A lone histidine sits among the helices and loops of this site, with glutamates, leucines and glycines for neighbors. It belongs to the target, an exosome protein from a Hadesarchaea archaeon.

Target sequence: MRGQEGQGLTPVRLLREASVRVFVHATESEEKVREILLHLLPEGVKLTSTRLKGHFSNPIITLDAHLTEEEQVLELWRRISAGLSGVENLPQELGKRMEGSSLYLRLDKQLAAGGRFLLTEGGDAIHIRLRLGGSPSQPSEEKIRLLLREAQKEVRGPAV

The starting binder was a nanobody: QVQLQESGGGLVQPGGSLRLSCAASGSISSVNIMGWYRQTPGNQRELVATITRSGIARYADSLKGRFTISRENAENTVYLQMNSLKPEDTAIYYCKYISDSPSEPNRAYWGQGTQVTVSS

The predicted pose of the binder on its target:
Amino acid sequence: MRGQEGQGLTPVRLLREASVRVFVHATESEEKVREILLHLLPEGVKLTSTRLKGHFSNPIITLDAHLTEEEQVLELWRRISAGLSGVENLPQELGKRMEGSSLYLRLDKQLAAGGRFLLTEGGDAIHIRLRLGGSPSQPSEEKIRLLLREAQKEVRGPAV
Amino acid sequence: QVQLQESGGGLVQPGGSLRLSCAASGSISSVNIMGWYRQTPGNQRELVATITRSGIARYADSLKGRFTISRENAENTVYLQMNSLKPEDTAIYYCKYISDSPSEPNRAYWGQGTQVTVSS
């Protein structure tokens, strides 16, 4: 029986789960907003639609995805990293983007439709939460630098 | 179920142009993206370009400016105009269709591929 080498490419599991949320405003087509997320979300990730409604308010729909498979979370990270303007500066910005073990990113919704990701402070954004794993004693900045290096190494190679 | 039919590949000299097309048929979702990937022997498929049903295009950074993606929604057909072709563009080009529906979220379909060869 032959043993096989060459297994998982992520020796440190630094991404545990992710959440993605976007709002569909009354003036928007849910179908068009779902299209925006197809550039971002890995294959097979389900979007759940939830209607938020008050007696006096126009309805707002939320689209939510939860990623709990580490390979899906890593693929999400690769897509964000590949399209994100200024991503190399992310480790210096963690004070305003981390809460506990989670990294929060808000991406410009209009630019995301074209597969370009820009961090925004605006209200009409794609909301992303990435929960980091690894040792609690390891600084989050170090974890993010590792993830950035791994994203660069995960080019589409000949294997598979 | 969706089926994809590519056409337009072939042999072309360096500096030349080709236009690929891919028609999707079957159970076409109202939420979809179509695009092109390419593959050389021994390598993984790499992104060339994608386009949403609303017309928003995405390109691999190294290819923008030489390649243009477009689509005709009424016929569910995507096109790739490839200009200023170089020998390194030689590959099998695959059409990809990604759809999203409640029963089949974010499902990908691939064509059989069409060969593009850039050679003198």

Numbering runs sequentially along each chain, without an antibody scheme. Every structure and binding effect here was predicted by computer, and none was measured.

At the start, the binder's CDR1 lay against the target helix carrying E31, R34, E35, L38 and H39, and CDR2 reached H39, A113 and G115. CDR3 followed the target loop from L41 to K46, while binder K96 and D100 formed salt bridges with target E43 and R34, respectively.

The first mutant combined S54E in CDR2 with P102L and P105W in CDR3, and was predicted to be very harmful to binding. Binder S54 had grazed target E35, P102 had no steady partner, and P105 had rested on target K46. The mutant had no reliable pose. Charge repulsion or a less rigid CDR3 could be responsible, but the mutations were not separated.

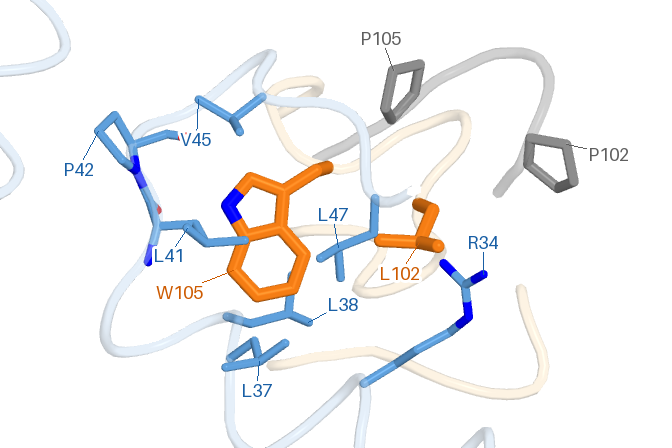
P105W and P102L laid onto the earlier pose near target R34, L38 and V45, with old side chains gray, new ones orange and target residues blue. Each close-up shows one of several predicted models, with close polar atoms joined by dashes; a bond that most other predictions lack is treated as absent in the text.

After V31E, R53Y and A57L, predicted affinity stood far below that of the running best. Binder V31 had packed against target E31, R34 and E35, whereas the glutamate found no steady partner, perhaps repelled by the acidic residues. Binder Y53 only brushed the target, and L57 made no lasting contact. The pose shifted, gaining hydrogen bonds to target E35 and H39 but losing packing on L38 and A113.

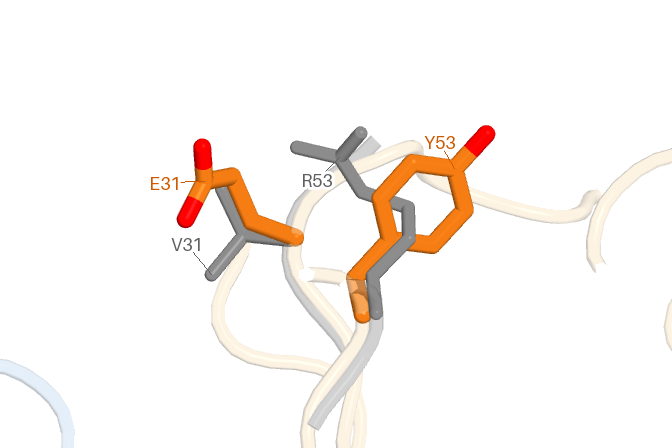
V31E and R53Y, with the old binder laid onto the new pose and no target residue close enough to draw.

In the I56F mutant, the binder's modelled hold was weaker. Binder I56, in CDR2, had packed on target A113, and the phenylalanine covered G114 as well. The added contact does not explain the decline.

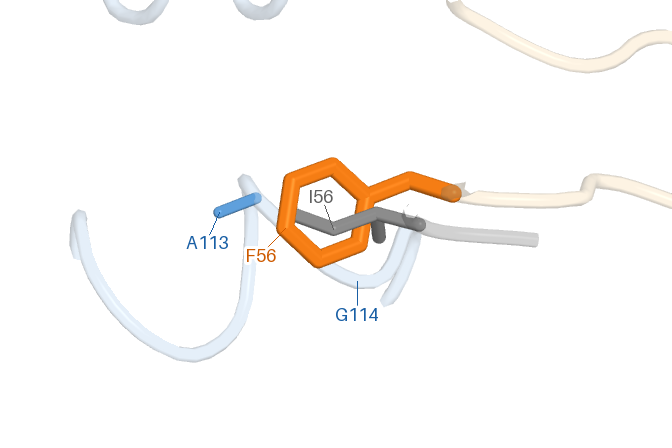
I56F beside target A113 and G114.

The V31G mutant was predicted to perform far worse than the running best, and no dependable pose emerged. Glycine removed the CDR1 side chain that had lain against target E31, R34 and E35. Charged residues have nonpolar stems, and valine probably supplied a useful surface for them while also steadying its own loop.

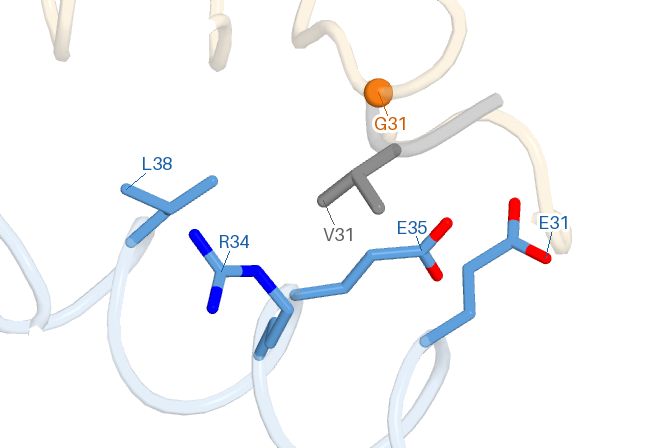
V31G with target E31, R34, E35 and L38.

Together, T52L, P105E and N106T were computed to be very harmful, leaving no trustworthy pose. Binder T52 had lightly touched target E35, H39 and A113, and P105 had lain on K46. Binder N106 had hydrogen-bonded to the backbone of target L41, P42 and G44. Disturbing adjacent CDR3 residues may have spoiled that fit, though no single mutation can be blamed.

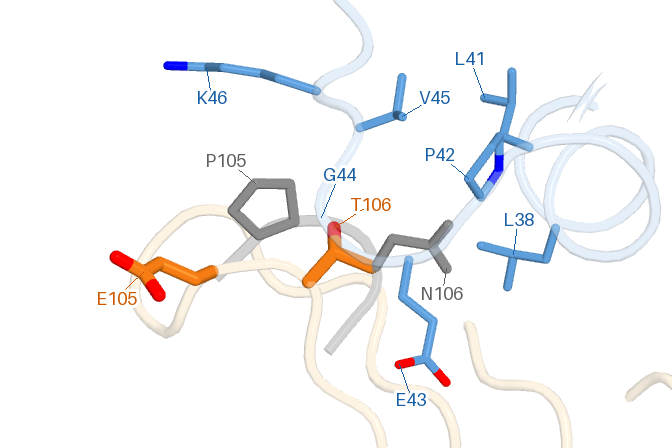
N106T and P105E laid onto the earlier pose, beside target L38 and the loop from L41 to K46.

With R53I, I56M and R58K, all in CDR2, expected affinity fell below that of the running best. Binder I53 still skimmed target E35, and M56 still packed on A113. The clearest change was at binder 58, where arginine had packed on target H39 and G115 and hydrogen-bonded to H39. Lysine barely reached them, suggesting that positive charge was no substitute for close contact.

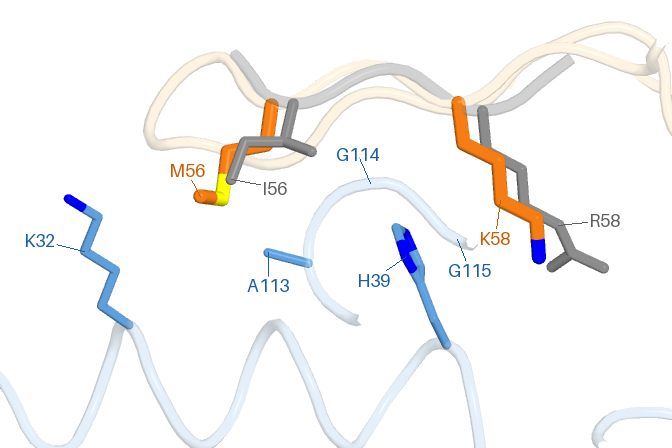
R58K and I56M near target H39, A113, G114 and G115.

In the N106D mutant, the predicted hold was far weaker, and the complex could not be placed with confidence. Aspartate resembles asparagine in shape, but its side chain cannot donate hydrogen bonds. A negative charge facing the target's backbone carbonyls, close to E43, was probably unwelcome.

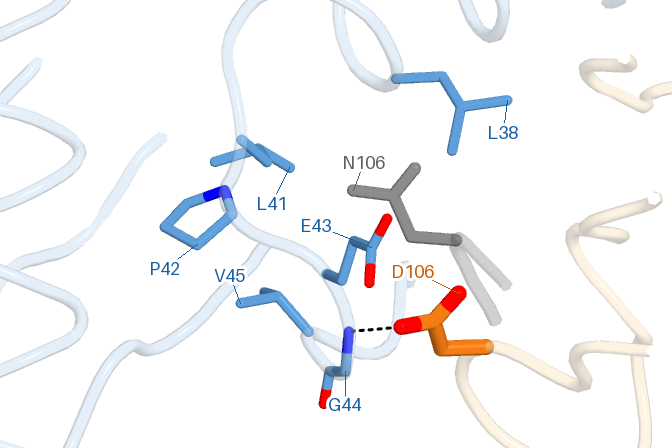
N106D with target L38 and L41 through V45.

The mutant carrying R53I, R58M and A108S performed worse than the running best in the prediction. Binder I53 now packed on target E35, and in CDR3, S108 traded alanine's packing on E43 for a backbone hydrogen bond. Binder M58 lay on target G114 and G115 but let go of H39, a plausible cost that this combination could not isolate.

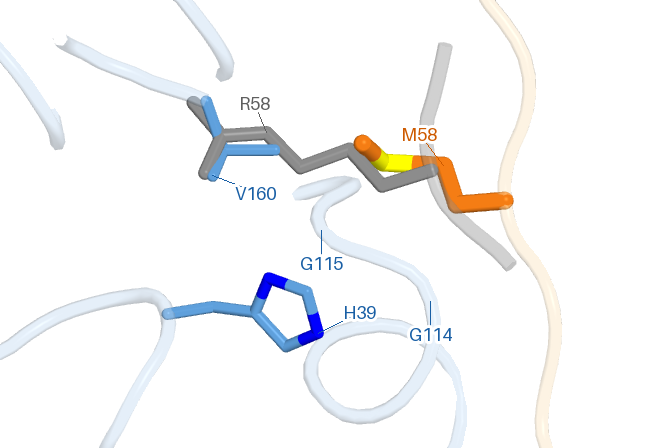
R58M near target H39, G114 and G115.

For modelled binding, I33H was very harmful. Binder I33, in CDR1, had packed on target L38 and H39, and the histidine mutant gave no credible pose. A flat, polar ring was presumably a poor replacement for branched hydrocarbon against that leucine.

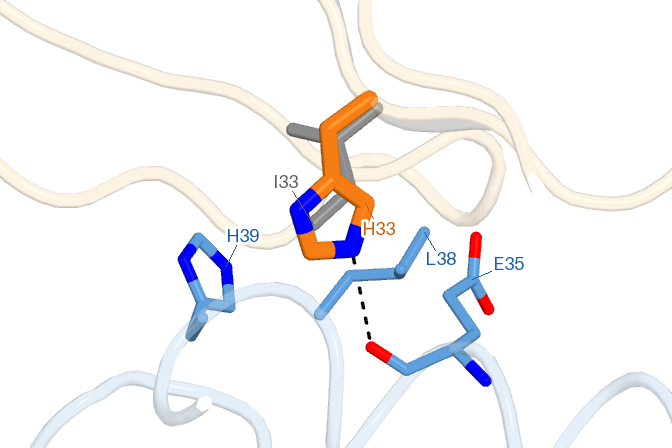
I33H facing target E35, L38 and H39.

After S30H, R58I and N106L, predicted affinity stood above that of the running best, and this mutant took its place. Binder H30 gave up serine's hydrogen bond to target E31. Binder I58 kept the packing on H39 and G115 without arginine's hydrogen bond. Binder L106 lost the bonds to L41 and P42 but packed on target L38 and L41, while its backbone paired with G44 and V45. Burying leucine against leucines is an attractive explanation, although the mutations arrived together.

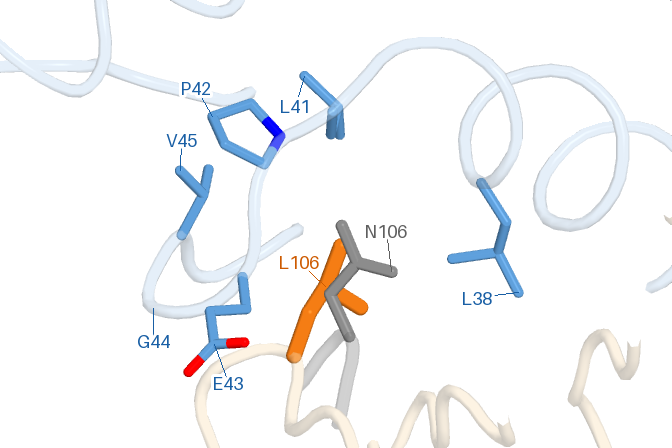
N106L with target L38 and L41 through V45.

With N32D added in CDR1, the computed hold was weaker. Asparagine and aspartate both only grazed target L38. Elsewhere, binder R53 lost a backbone hydrogen bond to target E35, and binder D100 lost its packing on R34. The new charge near an acidic helix may have unsettled these contacts.

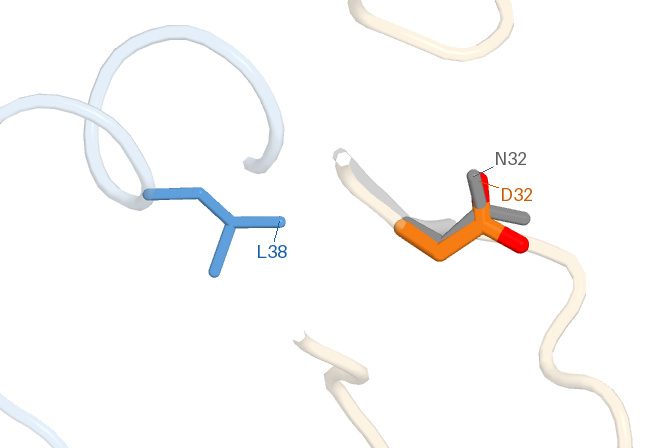
N32D beside target L38.

The R53Y, I58P and E104D mutant was expected to perform worse than the running best. Binder Y53 lost the backbone bond to target E35, P58 kept H39 and G115 while adding G114, and D104 remained at the fringe of K46. Binder D100 also stopped packing on target R34 and L38. Proline may have strained CDR2, but its share of the loss is unknown.

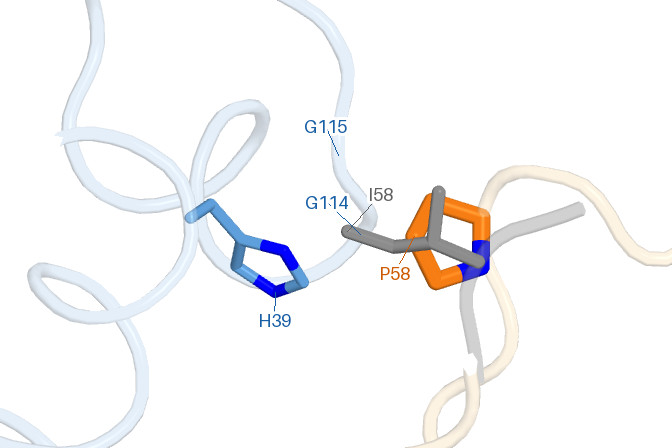
I58P against target H39, G114 and G115.

P102Y was predicted to be beneficial, and it was carried into the running best. At this CDR3 position, proline had scarcely touched target K46, whereas tyrosine packed on E30 and R34. An aromatic ring can lie along such long side chains, which probably extended the interface. Binder I56 also gained a backbone hydrogen bond to target H39, while V31 lost R34 and R53 lost its bond to E35.

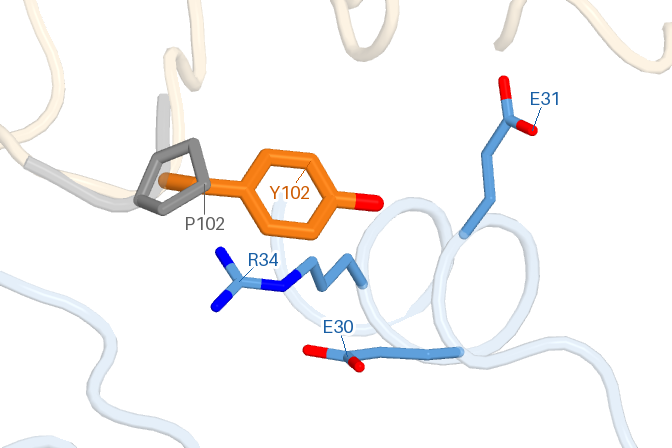
P102Y with target E30, E31 and R34.

Modelled affinity after P105I stood far below that of the running best. Isoleucine kept proline's packing on target G44 and K46 and added V45. Binder V31 and R53 regained their contacts, while I56 lost its bond to target H39 and I58 lost packing on F117. These exchanges hardly explain so large a drop, and proline's rigidity may have been what shaped CDR3.

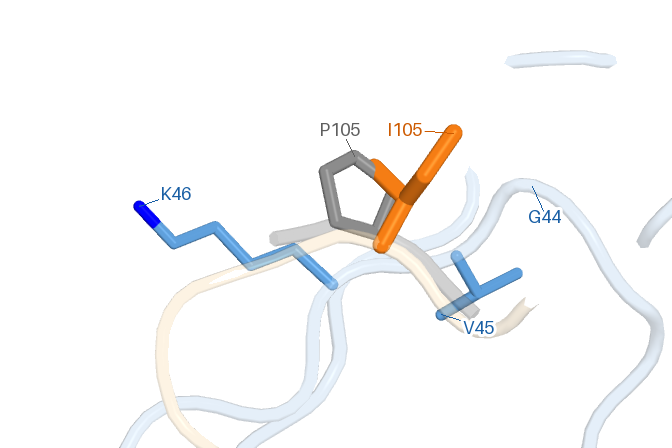
P105I along target G44, V45 and K46.

In the L106N mutant, the predicted hold was far weaker, with no reliable pose. This reversion isolated the binder leucine that had packed on target L38 and L41, supporting its importance. Asparagine had been workable in the starting design, so its cost apparently depended on the other mutations acquired since.

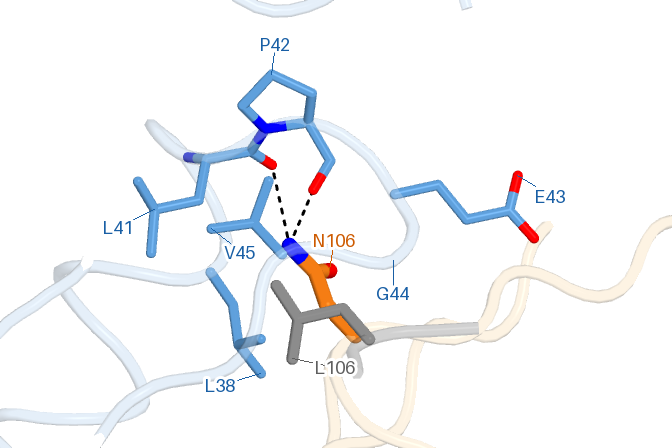
L106N beside target L38 and L41 through V45.

The mutant combining I33L, I58R and L106N was computed to perform far worse than the running best, and it too lacked a dependable pose. Binder I33 had packed on target L38 and H39, and I58 on H39, G115 and F117. Restoring R58 did not rescue N106 here. Because L106N was so damaging alone, little could be learned about I33L.

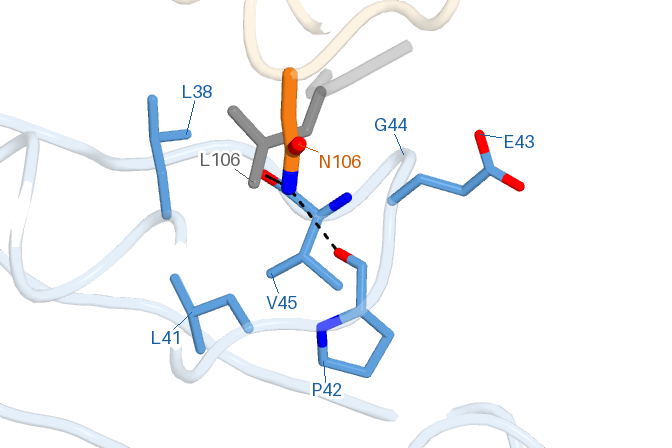
L106N in the combined mutant, with target L38 and L41 through V45.

The best design overall carried S30H, R58I, P102Y and N106L. It was predicted to bind far better than the start, with a confidently modelled interface.

Final sequence: QVQLQESGGGLVQPGGSLRLSCAASGSISHVNIMGWYRQTPGNQRELVATITRSGIAIYADSLKGRFTISRENAENTVYLQMNSLKPEDTAIYYCKYISDSYSEPLRAYWGQGTQVTVSS

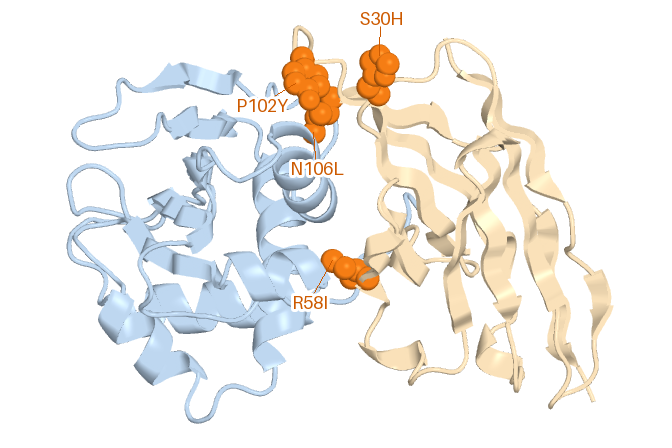
The final complex, with the target pale blue, the binder pale orange and side chains that differ from the start as orange spheres.

For this target, the predictions favor nonpolar packing around L38, L41 and H39, supplied by binder I33 and L106, with the backbone of L106 paired to target G44 and V45. They favor an aromatic residue at binder 102 against target E30 and R34, proline at 105, and valine at 31. In CDR2, isoleucine was preferred to phenylalanine at 56, and isoleucine at 58 covered target H39, G115 and F117, though its benefit was never isolated. Polar contacts completed the modelled interface: binder D100 with target R34, T50 with H39, and T52 and S54 with E35. The predictions argue against new acidic residues at binder 32 or 106, and probably 31, against glycine at 31 or histidine at 33, and against giving up P105 or L106.